A binder to this site on the bacterial methylated-DNA-[protein]-cysteine S-methyltransferase DNA binding domain-containing protein had to solve a mixed chemical problem: covering exposed hydrophobic side chains on helices and loops while accommodating the charged and polar groups among them. Changes to an antibody Fv were tried against it in succession, each on the running best. Every structure and effect on binding came from a predictive model, and none was measured.

Target sequence: MNDFFEQVYAIVGKIPYGKVVSYGEISWMLGRPRSAREVGRAMRFCPEKLPCHRVVRADGSITGDSHAEVRKILLENEGITFLPGGRVDMKTHRWSG

Starting design: VH: EVQLQQSGAELVRPGALVKLSCKASGFSLTSHQIHWVKQRPEQGLELIGWISLGIGNTIYDPKFQDKASITADTSSNTAYLQLSSLTSEDTAVYYCARENQAVLGYWGQGTTLTVSS VL: DIKMTQSPSSMSASLGESVTITCKASRDIYNLISWYQQKPWKSPKTLIYYTKKLEDGVPSRFSGSGSGQDYSLTISSLESDDTATYYCLQINYKDSTFGSGTKLELK

Backbone model:
């Protein structure tokens, strides 16, 4: 992997079923703790075969309004629960790497 | 490589109980849901239910809640479908399939169950 | 409960023709529909997922389209190998539904 996007996608491919991770946590895993925005840019082009839906904001909110319902459905299909107000229950479902 | 290997054909009497198996290779059952699907002769596909070991949950179609029991064993990486109180209506091919992101991308070869008096 | 109404139930067509099979969902399924081909005595095979994405190894004469509640599978330039039954499927946590199937025969 010779480029940042491919490094992001390598991490995304490792996110376990029923777990989520934040953009900021991915940037930390890559040794780039201030690159959460660039992780977000990479995720806009995330290959569809990867579990891209498992990447959420640190507060459990789901970004990308045009496909938010699809991502919610995919997460619910994995047993991920949502708090009142529509945020992922990060305490229960966070992946620690 | 992802594969689902199902147990062999079964011939059983009415009222009996049978347990069908679906052994996964190339992935862990804790990472995906396994769906069970019934197909009677000359009929369409019917969902029986599915199991998710990652969250410890099993969901059944209401038609099958008192007929089917879906379990799995992580140490053997094998899912099971148990059918009870068998009747001629249970004569069918039974498939297991791996769900990923709302797609049944990998299917077992099917197990033929014949319930005959 | 999401119902999937698939039509037609059966059809005959000639080599080289194009055919279209439809599935109508009872509510919006957000393009989360997949299409399967099943030949006699064989397991179903994935053709198309997410409305229009071709599974690896599937010929490009298979295509999918639709949105909202209305989806279709089109097979162009029919070949003898296309004789099979076709199913649509949507999966939603507690409410996964197959279409009833379309049996395609070549004349």
């Amino acid at each position: 992997m010779n480029d940042f996007f491919e490094q992001v996608y390598a991490i995304v491919g490792k996110i376990p079923y029923g777990k989520v991770v934040s953009y900021g946590e991915i940037s930390w895993m890559l040794g780039r703790p201030r690159s959460a925005r660039e992780v977000g840019r990479a995720m806009r082009f995330c290959p569809e075969k990867l579990p891209c839906h498992r990447v959420v904001r640190a507060d459990g909110s789901i970004t990308g309004d045009s496909h938010a319902e699809v991502r919610k459905i995919l997460l619910e299909n994995e047993g991920i629960t949502f708090l009142p107000g529509g945020r992922v229950d990060m305490k229960t479902h966070r992946w620690s790497g | 490589e992802v594969q689902l290997q199902q147990s062999g054909a079964e011939l059983v009497r009415p009222g009996a109980l049978v347990k069908l198996s679906c052994k996964a290779s190339g992935f862990s059952l804790t990472s995906h849901q396994i769906h069970w699907v019934k197909q009677r002769p000359e009929q369409g596909l019917e969902l029986i239910g599915w199991i998710s070991l990652g969250i410890g949950n099993t969901i059944y179609d209401p038609k099958f809640q008192d007929k089917a029991s879906i379990t799995a064993d992580t140490s053997s990486n094998t899912a099971y479908l148990q059918l009870s109180s068998l009747t001629s209506e249970d004569t069918a091919v039974y498939y297991c399939a791996r769900e990923n992101q709302a797609v049944l991308g990998y299917w077992g070869q099917g197990t033929t169950l014949t319930v005959s008096s | 409960d999401i119902k999937m109404t698939q039509s037609p139930s059966s059809m005959s067509a000639s080599l080289g023709e194009s055919v279209t099979i439809t599935c109508k969902a009872s509510r919006d399924i957000y393009n989360l529909i997949s299409w399967y081909q099943q030949k006699p005595w064989k397991s179903p095979k994935t053709l198309i997922y997410y409305t229009k994405k071709l599974e690896d190894g599937v010929p490009s004469r298979f295509s999918g389209s639709g949105s909202g509640q209305d989806y279709s599978l089109t097979i162009s330039s029919l070949e003898s190998d296309d004789t099979a039954t076709y199913y649509c499927l949507q999966i939603n946590y507690k409410d996964s539904t197959f279409g009833s199937g379309t049996k395609l025969e070549l004349k």

Numbering is sequential along each chain. Binder residues carry the prefix VH or VL, and unprefixed residues belong to the target.

In the starting complex, VH Q33 and VH S52 hydrogen-bonded to Y17, VH I55 lay against E78 and G79, and VH Q101 met H53. VL Y30, VL L32 and VL Y93 lined the helix from E69 to N77, while VL K53 formed a salt bridge with E48.

## Mutant 1

VL L32->F, VL Y50->N and VL I91->F were combined. The leucine had packed against V70, I73 and L74, whereas the tyrosine only grazed E48, and the isoleucine I73 and N77. The mutant ranked far worse than the start and had no reliable pose. Two added rings may have crowded the helix, but the effects could not be separated.

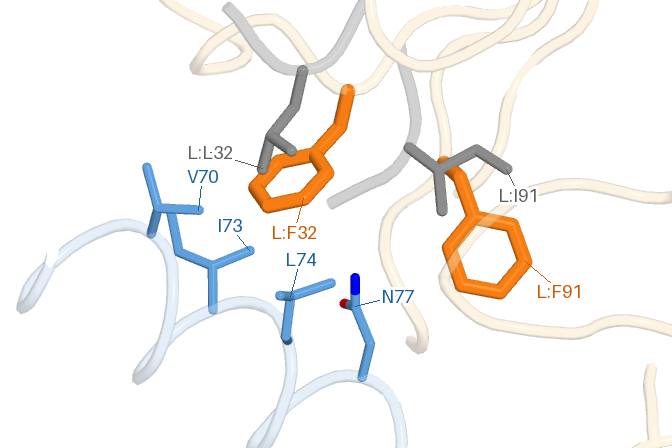
VL L32->F and VL I91->F near V70, I73, L74 and N77, with old side chains gray, new ones orange and target residues blue. Here and below, any dashes link polar atoms that lie close in one sampled model; the text follows the consensus of the predictions, so the two can differ.

## Mutant 2

VH E99->I, VL Y49->R and VL I91->L replaced residues in marginal contact with, respectively, N77, K49, and both I73 and N77. Predicted affinity was far lower, and the model could not place the binder confidently. Arginine beside K49 may have been repelled, although any of the three could have been responsible.

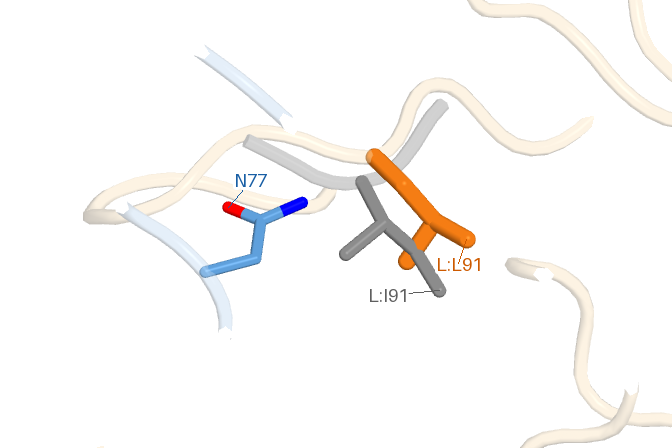
VL I91->L near N77, overlaid on the earlier pose.

## Mutant 3

VL Y30->E replaced a CDR-L1 ring that rested on E69 and I73. By the model, binding became far less likely. No dependable complex emerged, plausibly because glutamate uncovered I73 and brought a like charge up to E69.

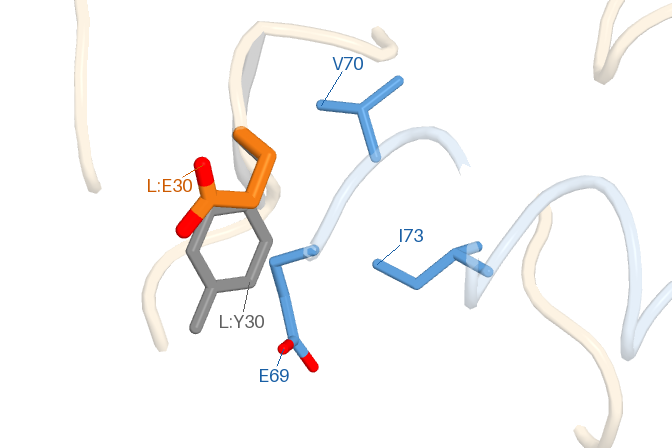
VL Y30->E near E69, V70 and I73, overlaid on the earlier pose.

## Mutant 4

VH S31->W enlarged a CDR-H1 residue that just brushed Y17. This mutant ranked far worse, and its placement was uncertain. There may have been no room for an indole at this edge.

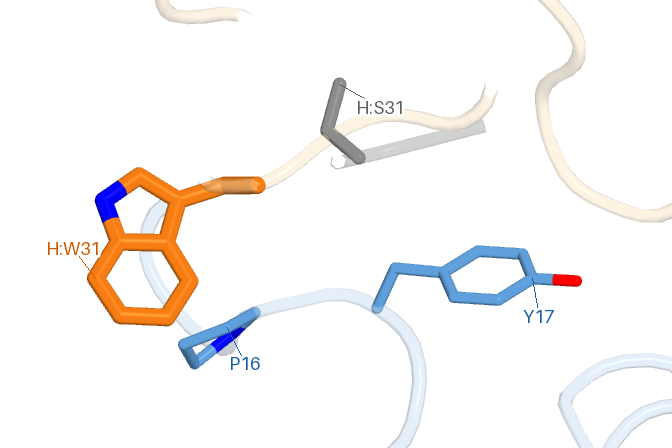
VH S31->W beside P16 and Y17.

## Mutant 5

In CDR-H3, VH Q101->M altered a side chain lying against H53. Predicted affinity was higher, and the mutant became the running best. Methionine kept that contact and also reached K49 and L50. Its flexible, nonpolar chain probably suited the leucine and the lysine's hydrocarbon stem better than an amide had.

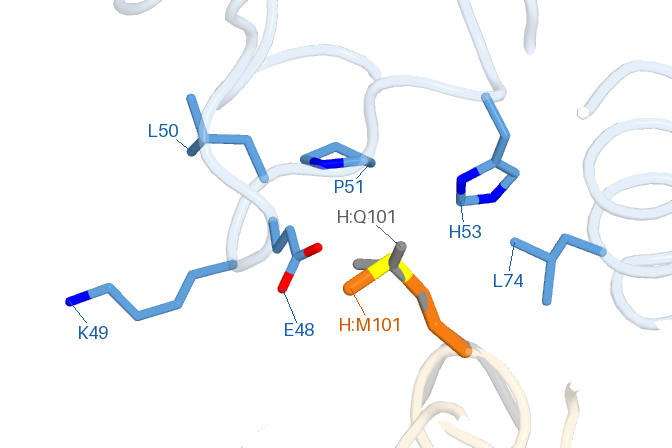
VH Q101->M among K49, L50, P51 and H53.

## Mutant 6

VH M101->L came with VL I91->M and VL Y93->N. The methionine had covered K49, L50 and H53, and the isoleucine had skimmed I73 and N77. The tyrosine had leaned on E76 and N77, with a backbone hydrogen bond to the latter. The combination ranked worse.

VH L101 retained only K49, VL M91 remained peripheral, and VL N93 kept just the backbone bond. K49 gained packing from VL Y49 and a salt bridge with VL E55. Uncovering L50 and H53 was a plausible cost, though it was not tested alone.

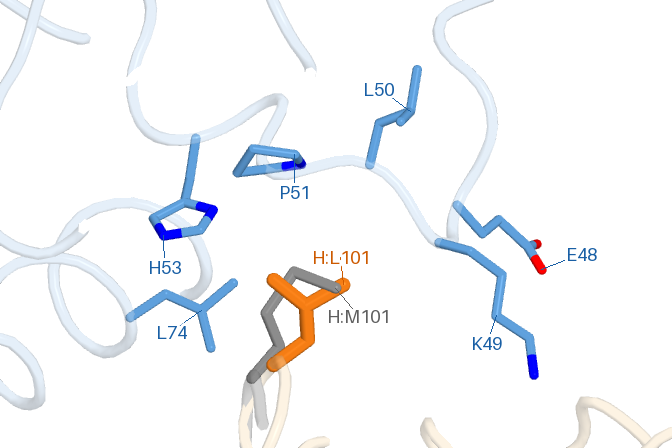
VH M101->L among K49, L50, P51 and H53.

## Mutant 7

VH S31->T, VL N92->G and VL Y93->A were made together. The serine had lightly touched Y17, the asparagine had packed against I73, and the tyrosine against E76 and N77. The model judged binding far less likely and found no convincing pose. Trimming adjacent CDR-L3 side chains may have removed packing and loosened the loop.

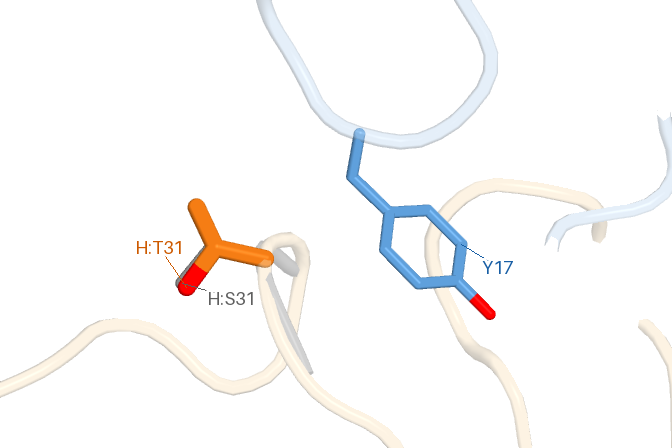
VH S31->T beside Y17, overlaid on the earlier pose.

## Mutant 8

VH Q33->N shortened an amide that hydrogen-bonded to Y17 and the backbone of N77. The ranking was essentially unchanged, and glutamine was retained. Asparagine made both bonds and packed against Y17, suggesting that either amide could serve. Elsewhere, VL Y49 gained a hydrogen bond to E48, and VH I55 left E78.

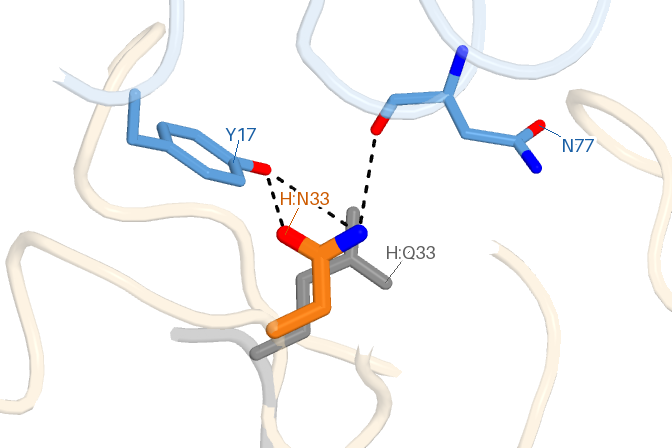
VH Q33->N with Y17 and N77.

## Mutant 9

VH S52->N, VL N92->R and VL Y93->K replaced the serine bonded to Y17, the asparagine on I73, and the tyrosine on E76 and N77. Predicted affinity was far higher, and all three changes joined VH M101 in the running best.

VL R92 preserved the I73 packing and added a salt bridge with E69. VL K93 kept only the backbone bond to N77, while VH N52 packed against Y17 instead of bonding to it. The VL I91 backbone also gained a hydrogen bond to N77, and VH I55 lost contact with E78. Arginine, with its nonpolar stem and charged tip, seemed well matched to an isoleucine beside a glutamate, but this mutant could not apportion the credit.

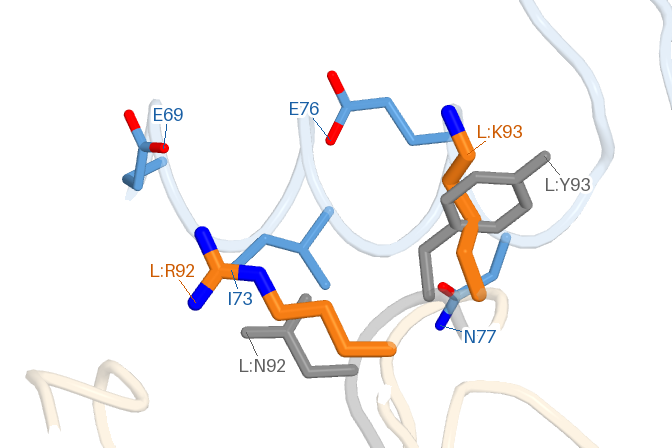
VL N92->R and VL Y93->K along E69, I73, E76 and N77.

## Mutant 10

VL Y30->F removed the hydroxyl from the ring over E69 and I73. The mutant ranked about level with the running best and was not carried forward. Phenylalanine kept both contacts, implying that the ring did most of the work.

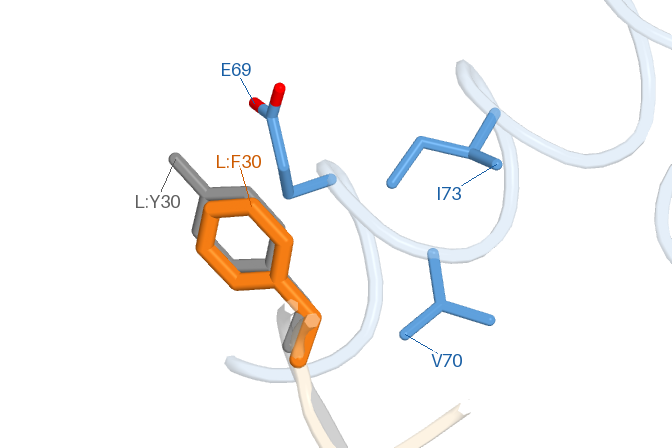
VL Y30->F near E69, V70 and I73.

## Mutant 11

VL L32->F was tried alone, at a leucine now seated on V70 and I73. Predicted affinity fell sharply, and no pose was trustworthy. The patch apparently could not accommodate the larger, flat ring, which may also have contributed to the result for mutant 1.

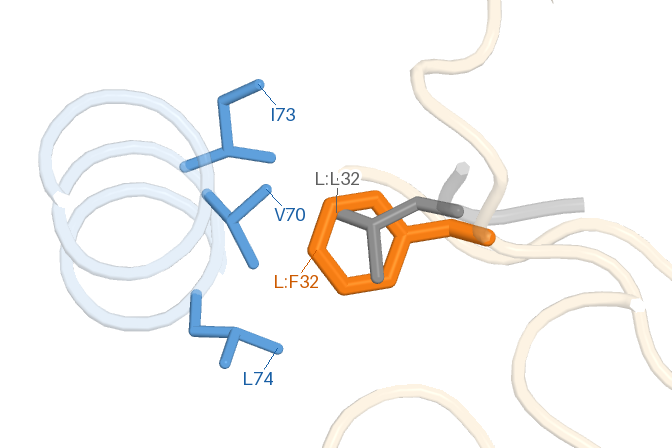
VL L32->F facing V70, I73 and L74.

## Mutant 12

VH T30->V, VL Y30->R and VL K93->S changed a threonine grazing Y17, the ring on E69 and I73, and a lysine whose backbone bonded to N77. The mutant ranked far worse, with no well-defined complex. Loss of the ring was a reasonable suspect, given mutant 3, although the other changes could not be excluded.

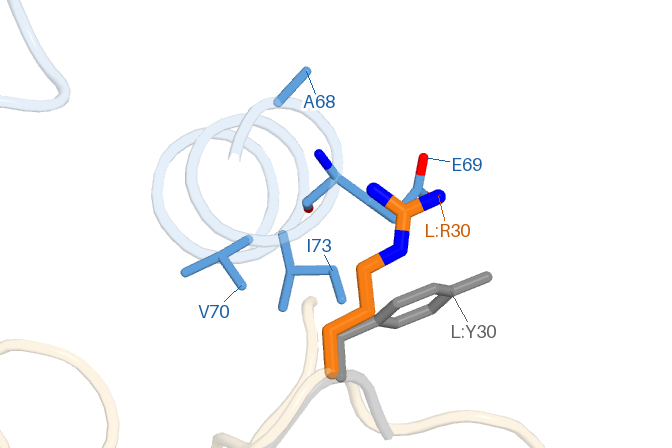
VL Y30->R near E69, V70 and I73, overlaid on the earlier pose.

## Mutant 13

VL Y30->K put a positive charge in place of the same ring on E69 and I73. By the model, it was far less likely to bind. Lysine touched both residues and formed a salt bridge with E69, but VL R92 lost its own bridge to that glutamate. VH I55 also left Y17, while VL E55 paired with K49. The two cations may have competed for E69, so that the ring was given up for no net gain there.

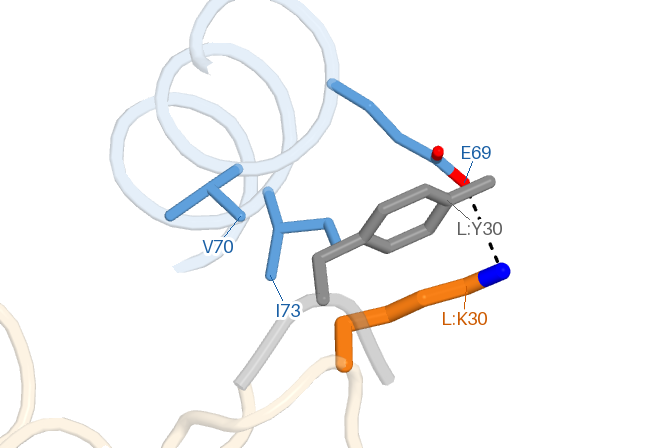
VL Y30->K near E69, V70 and I73.

## Mutant 14

VL K93->N changed a residue that held N77 through its backbone. Predicted affinity stayed about the same, and lysine was kept. The hydrogen bond persisted, presumably because it depended little on which of these side chains was present.

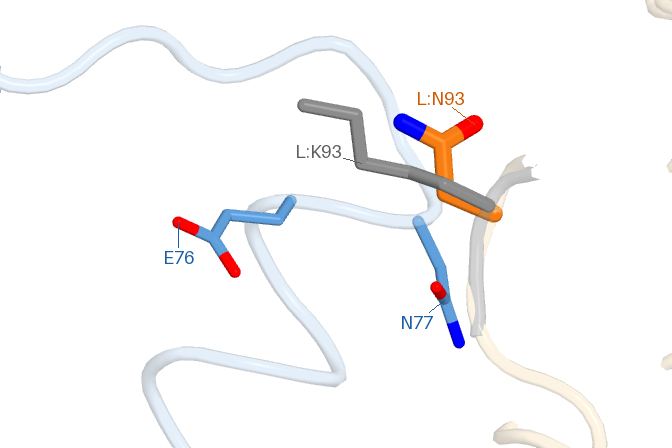
VL K93->N beside E76 and N77.

## Mutant 15

In CDR-H2, VH I55->E replaced an isoleucine now resting on Y17. The mutant ranked worse. Glutamate lay against G79 instead, and the bridge from VL R92 to E69 disappeared. Lost nonpolar cover for Y17 was a likely cost, perhaps compounded by repulsion from E78.

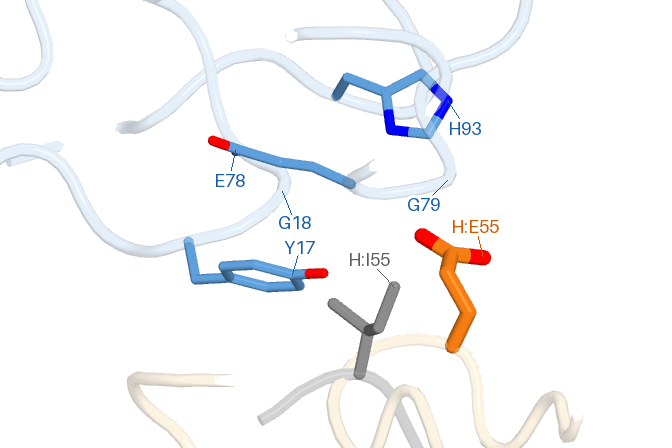
VH I55->E near Y17, G18, E78 and G79.

## Mutant 16

VH I55->T placed a smaller, polar residue at the same Y17 contact. Predicted affinity was lower. Threonine made no consistent contact, although VH N52 gained a hydrogen bond to the E78 backbone. Both changes at this position thus pointed to a need for hydrophobic bulk.

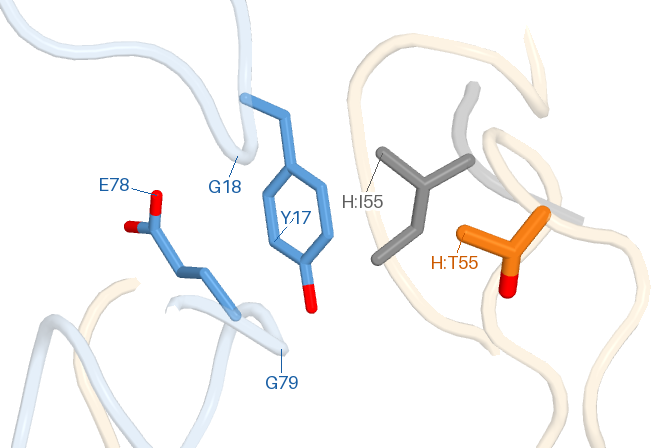
VH I55->T near Y17, G18, E78 and G79.

## Mutant 17

VH A102->P altered a CDR-H3 residue that scarcely reached L74 and N77. Modelled binding was far less likely, and the pose was unresolved. Such slight contacts did not explain the loss, but proline may have distorted the loop carrying VH M101.

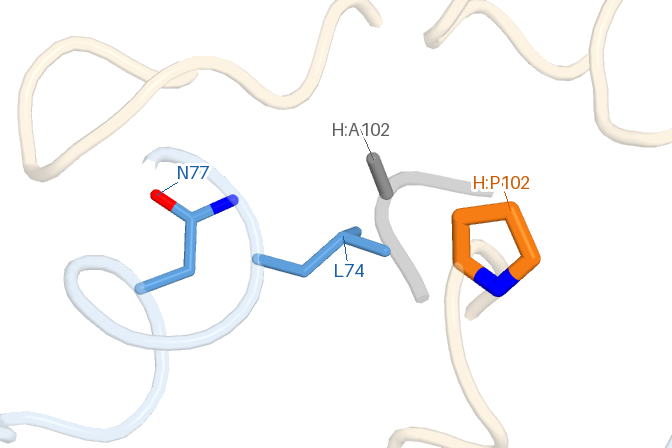
VH A102->P near L74 and N77.

## Mutant 18

VL R92->S removed the arginine that bridged to E69 and lay on I73. The mutant ranked far worse. Serine still touched I73, but the salt bridge was gone, as was the packing of VH I55 on Y17. This supported an important role for the arginine, probably through its charge and reach.

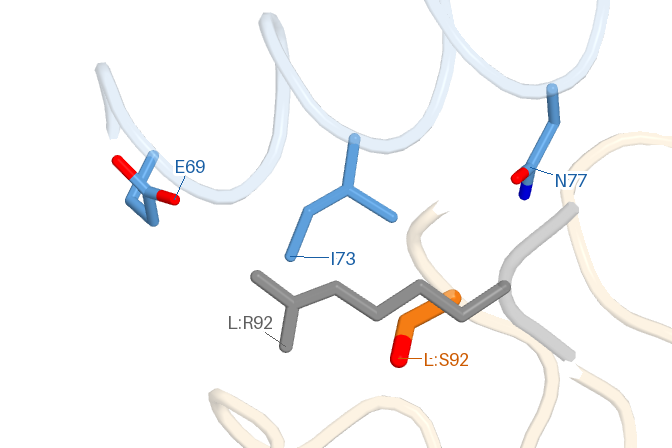
VL R92->S with E69, I73 and N77.

## The preferred interface

Mutant 9 was the best design overall. It carried VH S52->N, VH Q101->M, VL N92->R and VL Y93->K, ranked far better than the start, and had a confidently predicted interface.

Final design: VH: EVQLQQSGAELVRPGALVKLSCKASGFSLTSHQIHWVKQRPEQGLELIGWINLGIGNTIYDPKFQDKASITADTSSNTAYLQLSSLTSEDTAVYYCARENMAVLGYWGQGTTLTVSS VL: DIKMTQSPSSMSASLGESVTITCKASRDIYNLISWYQQKPWKSPKTLIYYTKKLEDGVPSRFSGSGSGQDYSLTISSLESDDTATYYCLQIRKKDSTFGSGTKLELK

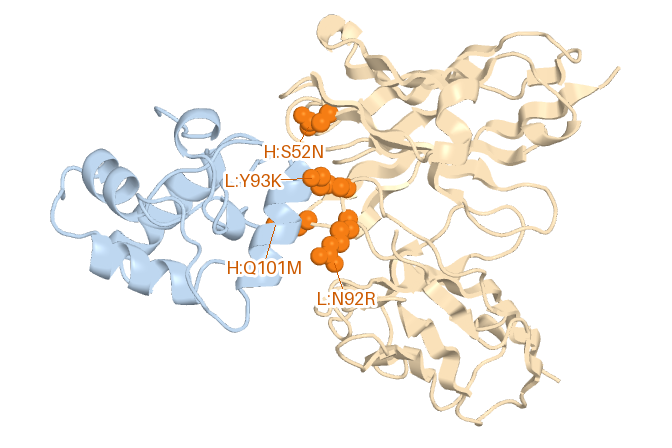
The final complex, with the target pale blue, the binder pale orange and side chains that differ from the start as orange spheres.

Along the target helix, the predictions favored an aromatic ring at VL 30, leucine over phenylalanine at VL 32, and arginine at VL 92 to span I73 and E69. N77 was held by the backbones of VL 91 and VL 93, the latter accepting lysine or asparagine. Around Y17, they favored an amide at VH 33 and a hydrophobic side chain at VH 55, with VH N52 packing alongside, its own contribution untested. Methionine was preferred at VH 101 to cover K49, L50 and H53, while VL Y49 and VL K53 engaged E48.

The predictions argued against charge of either sign at VL 30, polar replacements at VH 55, tryptophan at VH 31 and proline at VH 102. More broadly, they favored a salt bridge added on top of existing packing over one that displaced another, and they warned that a residue with little target contact was not necessarily free to change.